# Fitting a minibinder to a DUF3151 protein

The surface this binder covers is mostly helical, with greasy and aromatic side chains lying among charged ones. It belongs to a DUF3151 domain-containing protein from Actinomycetota. Every structure and binding effect described here is a computational prediction, not a measurement.

Target sequence: MNDSHEVSLSKNGPPETVLPPENSIAAESLKEALQKPEEQIRDAVAEVLINWPNDLMAWATLGDFGRDQIESYAAYRVGYHRGLDRLRQSGWKGSGFVLWENVENLGFLRSLEGLAKLSNEIGDIEESDRCYHFLKQLDPSYQK

Starting binder, 77 residues: RRARFDPNMTKEEVDSVVREWALEDLAEIFDEELADLEAEGGDDEEIAAVRRLRRKVLAALEDTYAEQERLRRERAR

A model of the two together, with the target as the first chain:
Amino acid sequence: MNDSHEVSLSKNGPPETVLPPENSIAAESLKEALQKPEEQIRDAVAEVLINWPNDLMAWATLGDFGRDQIESYAAYRVGYHRGLDRLRQSGWKGSGFVLWENVENLGFLRSLEGLAKLSNEIGDIEESDRCYHFLKQLDPSYQK
Amino acid sequence: RRARFDPNMTKEEVDSVVREWALEDLAEIFDEELADLEAEGGDDEEIAAVRRLRRKVLAALEDTYAEQERLRRERAR
């Protein structure tokens, strides 16, 4: 009789959710886009998104290199919103951990961090603080 | 509808498509948030703030559509 009851043992630590992995070809294409001269990166990332429009890491990266603040905000919101939906579909209940150490989570986490930073840059300090508090809730090791 | 990739598009046209997608997707996200807030009896001030942001997104979309039309006309010449 297997007396381990895997569920019971997993309950001894904080609950953790890891997102499904993203397409490896998209990840390679995104790395190649980031090798370009800085002024070409945004358009190269846009080409990645045309081919893989659901890739969260690419949305977060578009936010980092957006043409202006509204594009960056939109890209981060897409990555955050879709990432949150995928977390919930993966069993996240609103209080479990989503850790930076897992590369699968980075598209979502980078999008949320981008919103925190962008909100601060445009003077919406309350929204920036909410985003940073959420980042710390998701991963207690997070530091600005 | 959503712009489609066309192999005859210039680089500027291609680059504009992803901006359009981001803004369209954000507008849909705001529609979902507004529907949730209204169904839950959300705070009027919060609803108004989301509506203000949505209007800014729609204005940026109009500018993006105008840019795409200009680029398309330039390519056709």

The binder's helix 1 makes most of the contacts, with helix 2 alongside. Each variant is built on the current lead, initially the starting design, and its edits carry forward only if it takes over.

## Along helix 1 and across to helix 2

With I29V and E32K, does the binder become less sticky toward the target? Prediction: yes, less sticky. The binder's shorter Val29 still reaches the target's His81 but lets go of Val78, and Lys32 loses the hydrogen bond that glutamate makes to His81. Either loss could matter.

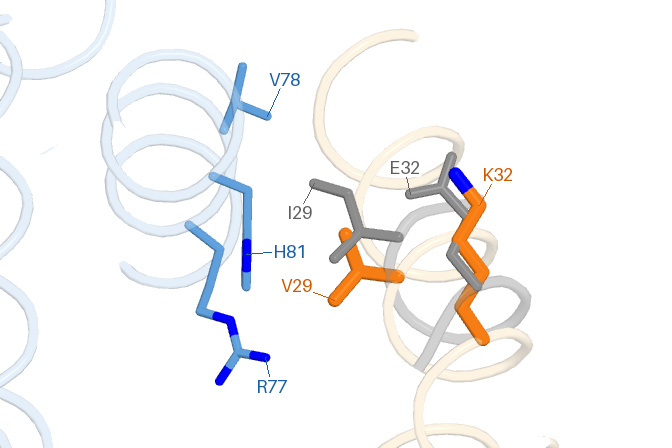
I29V and E32K near Arg77, Val78 and His81, with old side chains gray, new ones orange and target residues blue. The close-ups each come from a single predicted structure, whose polar contacts are dashed; the description keeps to bonds found in a majority of the models.

What do I29F and A60L mean for target engagement? Prediction: probably much weaker engagement. The binder's Phe29 leaves the target's Val78 and His81 for Arg77, while Leu60 stays on the target's Ile70. The binder's Glu33 and Glu67 lose their salt bridges, so the extra bulk may disturb the fit.

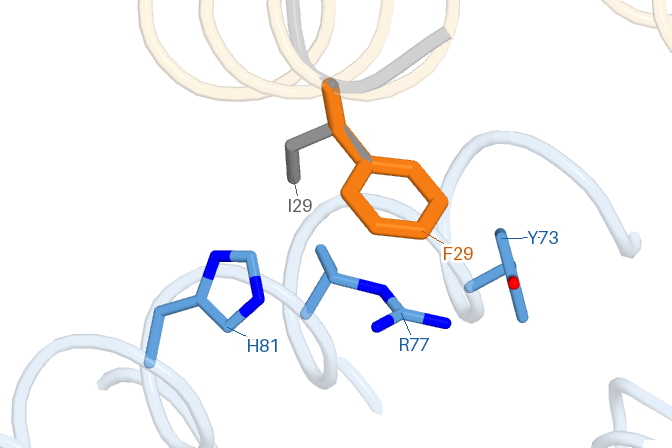
I29F near the target's Tyr73, Arg77 and His81, with the old binder laid onto the new pose.

Does the V18I, F30Y variant bind more tightly than the current lead? Prediction: no, far less tightly. The binder's Ile18 keeps the target's Ala46, Leu49 and Ile50, and Tyr30, like phenylalanine, only grazes Tyr73 and Arg77. Helix 2 loses contacts, but nothing at the edited positions explains the drop.

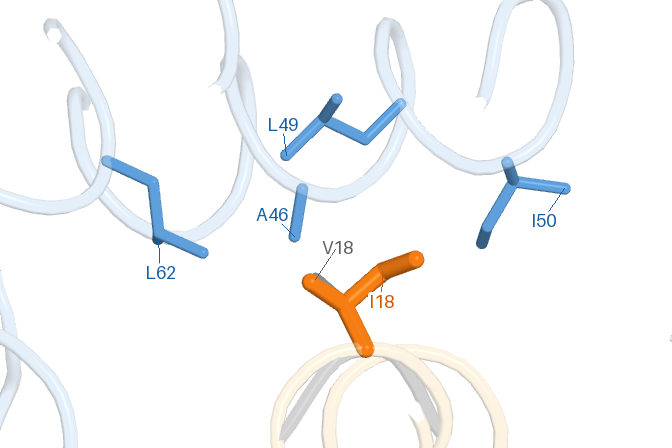
V18I among the target's Ala46, Leu49, Ile50 and Leu62.

How is binding affected by S16P and V57M? Prediction: very negatively. Binder position 16 loses its faint touch on the target's Arg67, and position 57 still just brushes Ile70. These contacts say little, though proline lacks a backbone amide hydrogen and may disrupt helix 1.

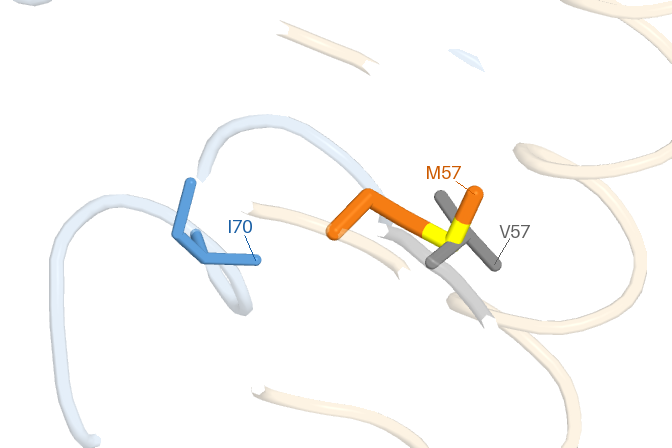
V57M beside the target's Ile70.

Do V14F and I29V make the binder less sticky? Prediction: yes, much less sticky. Binder position 14 trades the target's greasy Ile50 for Asp43, a poor partner for an aromatic ring. Val29 keeps both Val78 and His81 on the target this time, but the binder's Val18 and Ala22 lose hydrophobic contacts.

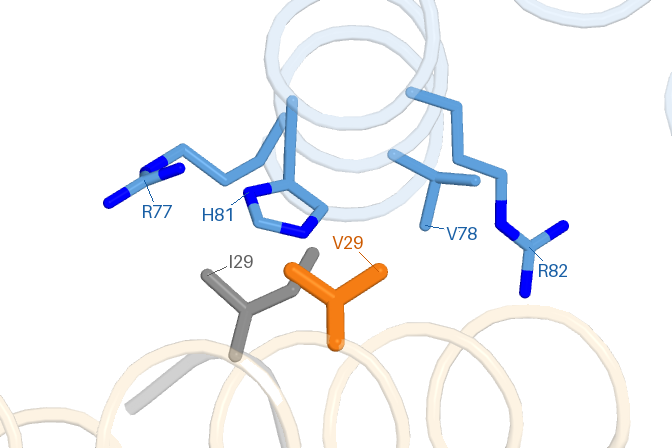
I29V near the target's Arg77, Val78, His81 and Arg82.

## The hydrophobic middle and its flanks

What follows for engagement from A22W and F30Q? Prediction: probably far weaker engagement, with no reliable pose. In the lead, the binder's small Ala22 sits against the target's Trp59, while Phe30 is peripheral. Tryptophan may not fit, though the edits cannot be separated.

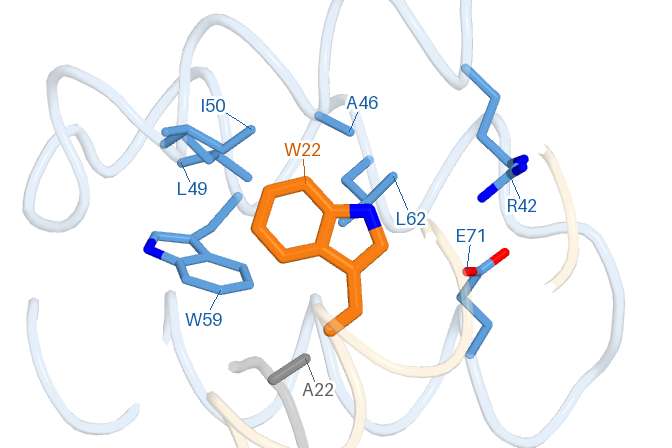
A22W near the target's Leu49, Trp59, Leu62 and Glu71.

Does the L26A, E67L variant hold on more tightly than the lead? Prediction: no, less tightly. The binder's Leu26 spans the target's Tyr73, Ala74 and Arg77, whereas alanine reaches only Ala74. Leucine at binder position 67 also gives up the salt bridge to the target's Arg67.

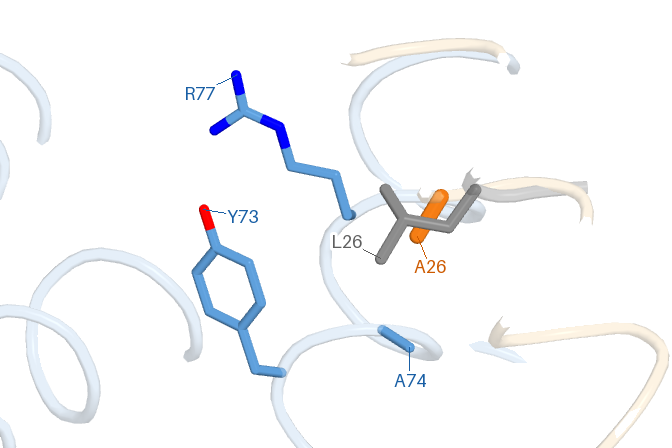
L26A facing the target's Tyr73, Ala74 and Arg77.

How does binding respond to V18A and A22L? Prediction: very negatively. The binder's Leu22 reaches beyond the target's Trp59 to Leu62, Glu71, Ala74 and Ala75. Ala18, however, gives up valine's snug packing on Ala46, Leu49 and Ile50. Contacts added in one place apparently need not repay those lost in another.

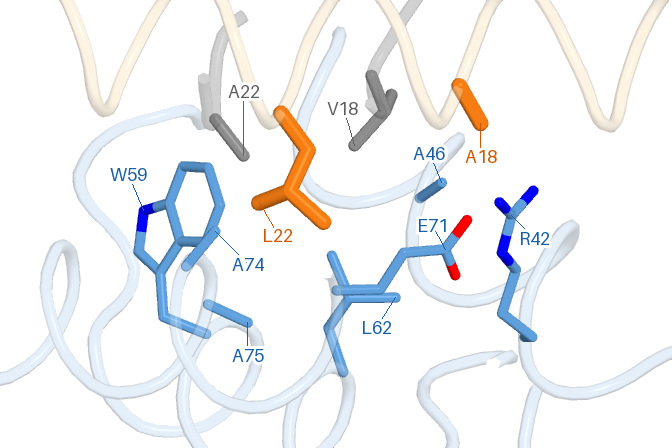
A22L and V18A near the target's Ala46, Trp59, Leu62 and Ala74.

Is the binder less sticky with A60V and E67P? Prediction: yes, by a wide margin. The binder's Val60 rests on the target's Ile70 as alanine does, while Pro67 drops the salt bridge to the target's Arg67. Both new residues suit helices less well and may unsettle helix 2.

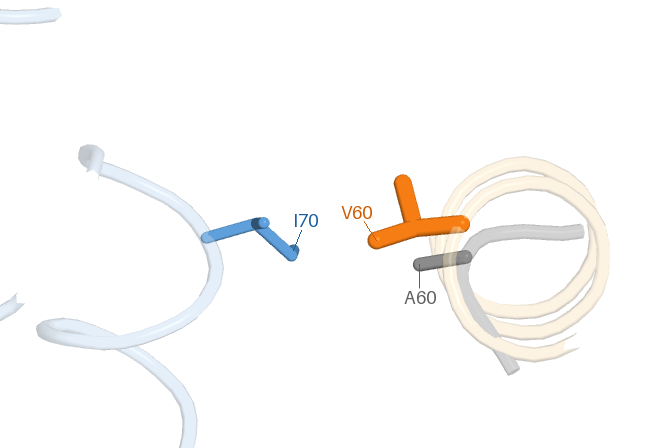
A60V against the target's Ile70.

## Polar contacts and nearby packing

What is the consequence of D15N and L23Y for engagement? Prediction: probably weaker engagement. The binder's Asn15 removes a negative charge near the target's Asp43 and Glu47 and hydrogen-bonds to Arg42 and Asp43. Tyr23 settles on the target's Glu71 and Ala74, where leucine makes little contact. Both look helpful, but the binder's Arg19 loses its salt bridge to the target's Asp68, which may outweigh them.

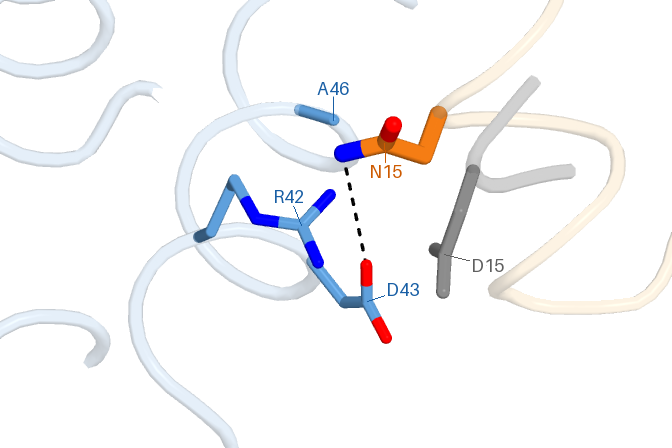
D15N beside the target's Arg42, Asp43 and Ala46.

Do R19K and W21L give tighter binding than the lead? Prediction: no, far looser, and the binder cannot be placed with confidence. In the lead, the binder's Arg19 pairs with the target's Asp68 and Glu71, and Trp21 covers Ile50. Lysine keeps the charge but lacks arginine's forked tip, and leucine offers less surface.

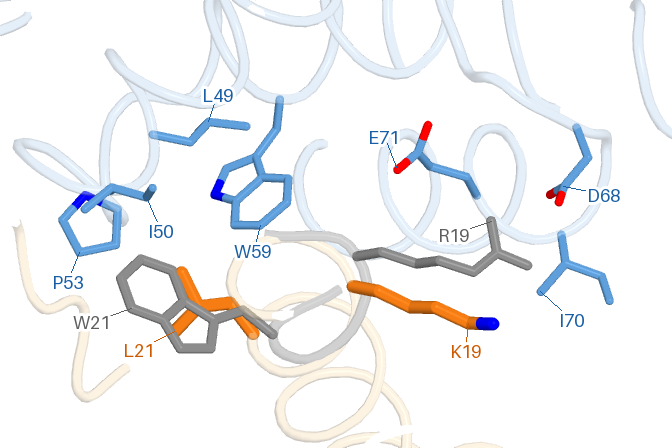
R19K and W21L near the target's Ile50, Trp59, Asp68 and Glu71.

How is binding affected by F30W and A60D? Prediction: very negatively, with no dependable pose. The binder's Phe30 only skims the target's Tyr73 and Arg77, while Ala60 lies against Ile70. A charge beside that greasy residue could be costly, as could the larger ring.

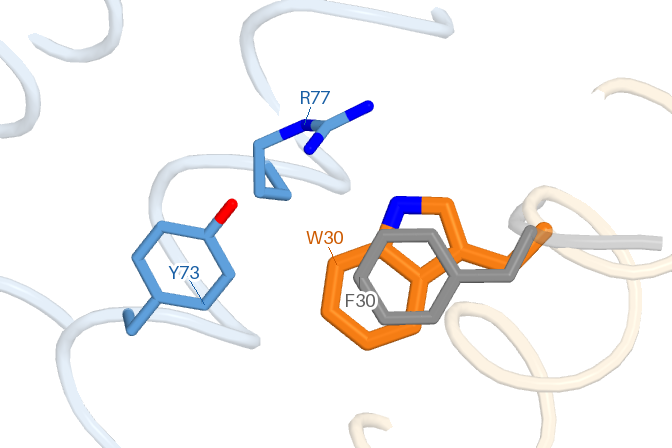
F30W near the target's Tyr73 and Arg77, with the variant laid onto the earlier design's pose.

With S16G and A22E, does the binder lose stickiness? Prediction: yes, a great deal, and its placement becomes uncertain. Glycine replaces a binder serine that hardly meets the target and may loosen helix 1. Glutamate puts a charge where the binder's Ala22 meets the target's hydrophobic Trp59.

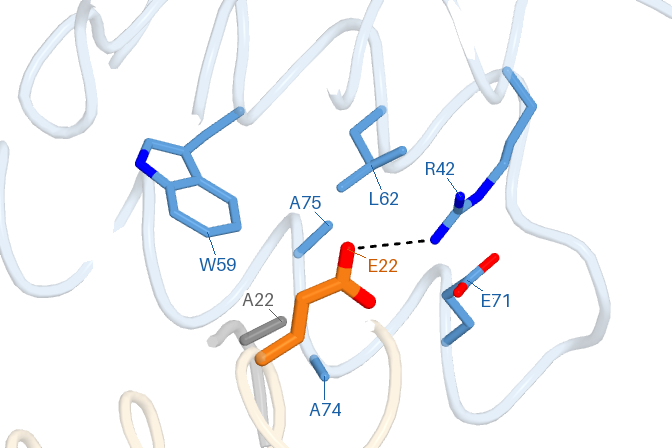
A22E near the target's Trp59, Leu62, Glu71 and Ala74.

What do R19W and E67Q do to engagement? Prediction: probably much weaker engagement, without a trustworthy pose. Both edits remove binder charges that form salt bridges in the lead: Arg19 with the target's Asp68 and Glu71, and Glu67 with its Arg67.

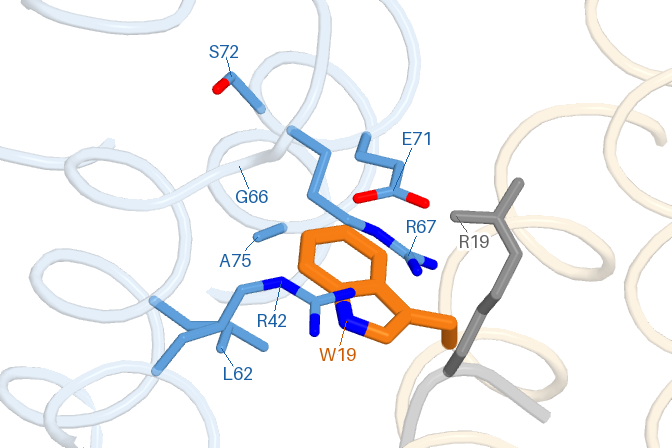
R19W near the target's Arg42, Leu62, Arg67 and Glu71.

## The charged rim

Does the D25E, A49K variant bind more tightly than the current lead? Prediction: yes, more tightly. The binder's Glu25 keeps aspartate's salt bridge to the target's Arg82 and, being longer, also packs on Val78. Lys49 reaches the target's Asp124, forming a salt bridge where alanine has no lasting contact. Either edit could drive the gain, which comes despite the binder's Glu67 losing its bridge. This variant becomes the lead.

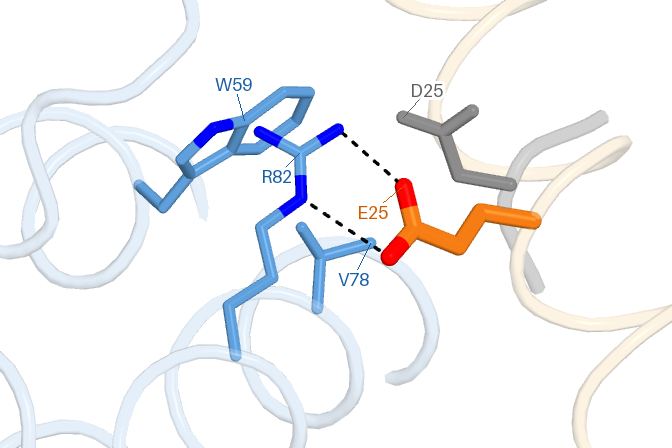
D25E beside the target's Trp59, Val78 and Arg82.

How do E25K and V57S affect binding? Prediction: very negatively. The binder's Lys25 abandons the target's Val78 and Arg82 for Trp59, plausibly repelled by the arginine, and the pose shifts. Ser57 grazes the target's Tyr73 where valine grazes Ile70. The lead keeps Glu25 and Val57.

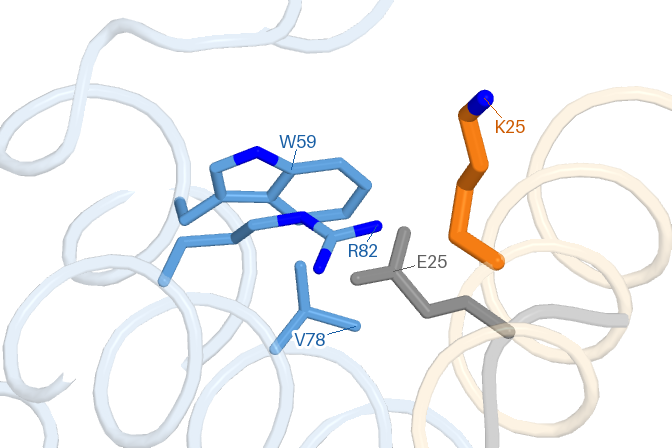
E25K near the target's Trp59, Val78 and Arg82.

With D15S and K56I, does the binder become less sticky? Prediction: no, it becomes stickier. The binder's Ser15 hydrogen-bonds to the target's Arg42 and Asp43 without aspartate's unfavorable charge. Ile56 packs on the target's Ile70, where lysine has no stable contact. Asn15 makes similar bonds in a variant that falls behind, so the credit cannot go to position 15 alone. Both edits carry forward.

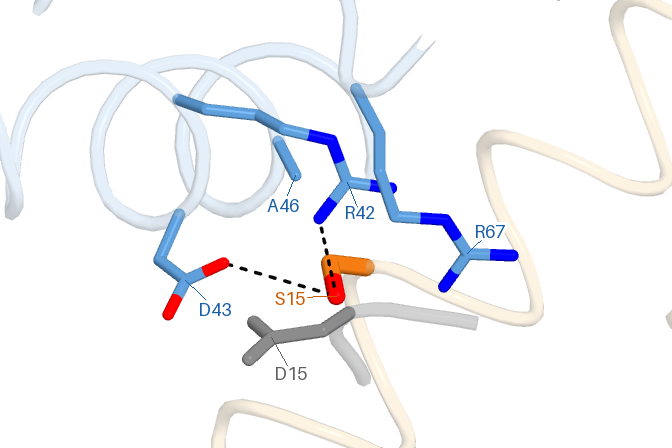
D15S beside the target's Arg42, Asp43, Ala46 and Arg67.

## The whole interface

The best design combines D15S, D25E, A49K and K56I. It is predicted to bind far better than the start, with a confidently modelled interface.

Final binder: RRARFDPNMTKEEVSSVVREWALEELAEIFDEELADLEAEGGDDEEIAKVRRLRRIVLAALEDTYAEQERLRRERAR

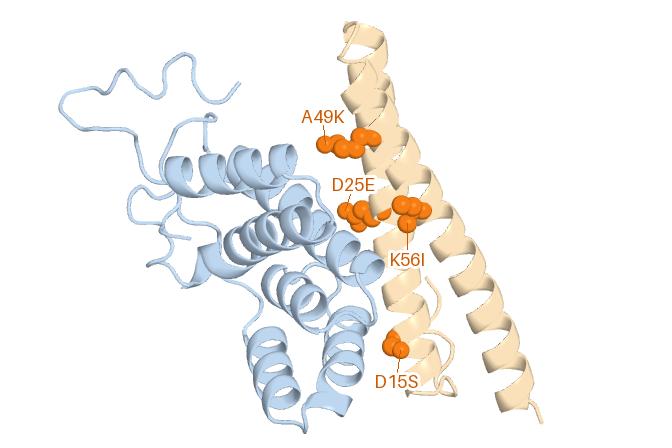
The final complex, with the target pale blue, the binder pale orange and side chains that differ from the start as orange spheres.

Because the edits come in pairs, lessons about single positions are inferences. The predictions favor a hydrophobic stripe along the binder's helix 1. Val14, Val17, Val18 and Trp21 gather around the target's Ile50, a small Ala22 fits against its Trp59, and Leu26 and Ile29 cover its helix from Tyr73 to His81. From helix 2, Ile56 and Val57 add greasy contact with the target's Ile70.

Around that stripe, the predictions favor matched polar partners. The binder's Arg19 meets the target's Asp68 and Glu71, Glu25 meets Arg82, Glu33 meets Arg77, Lys49 meets Asp124, and Glu67 again meets Arg67. A small, neutral Ser15 suits the target's Arg42 and Asp43.

On the binder, the predictions argue against bulky rings at positions 14, 22 and 29, shrinking Val18 or Leu26, replacing Arg19, a positive charge at 25, acids at 22 or 60, and proline or glycine within the helices.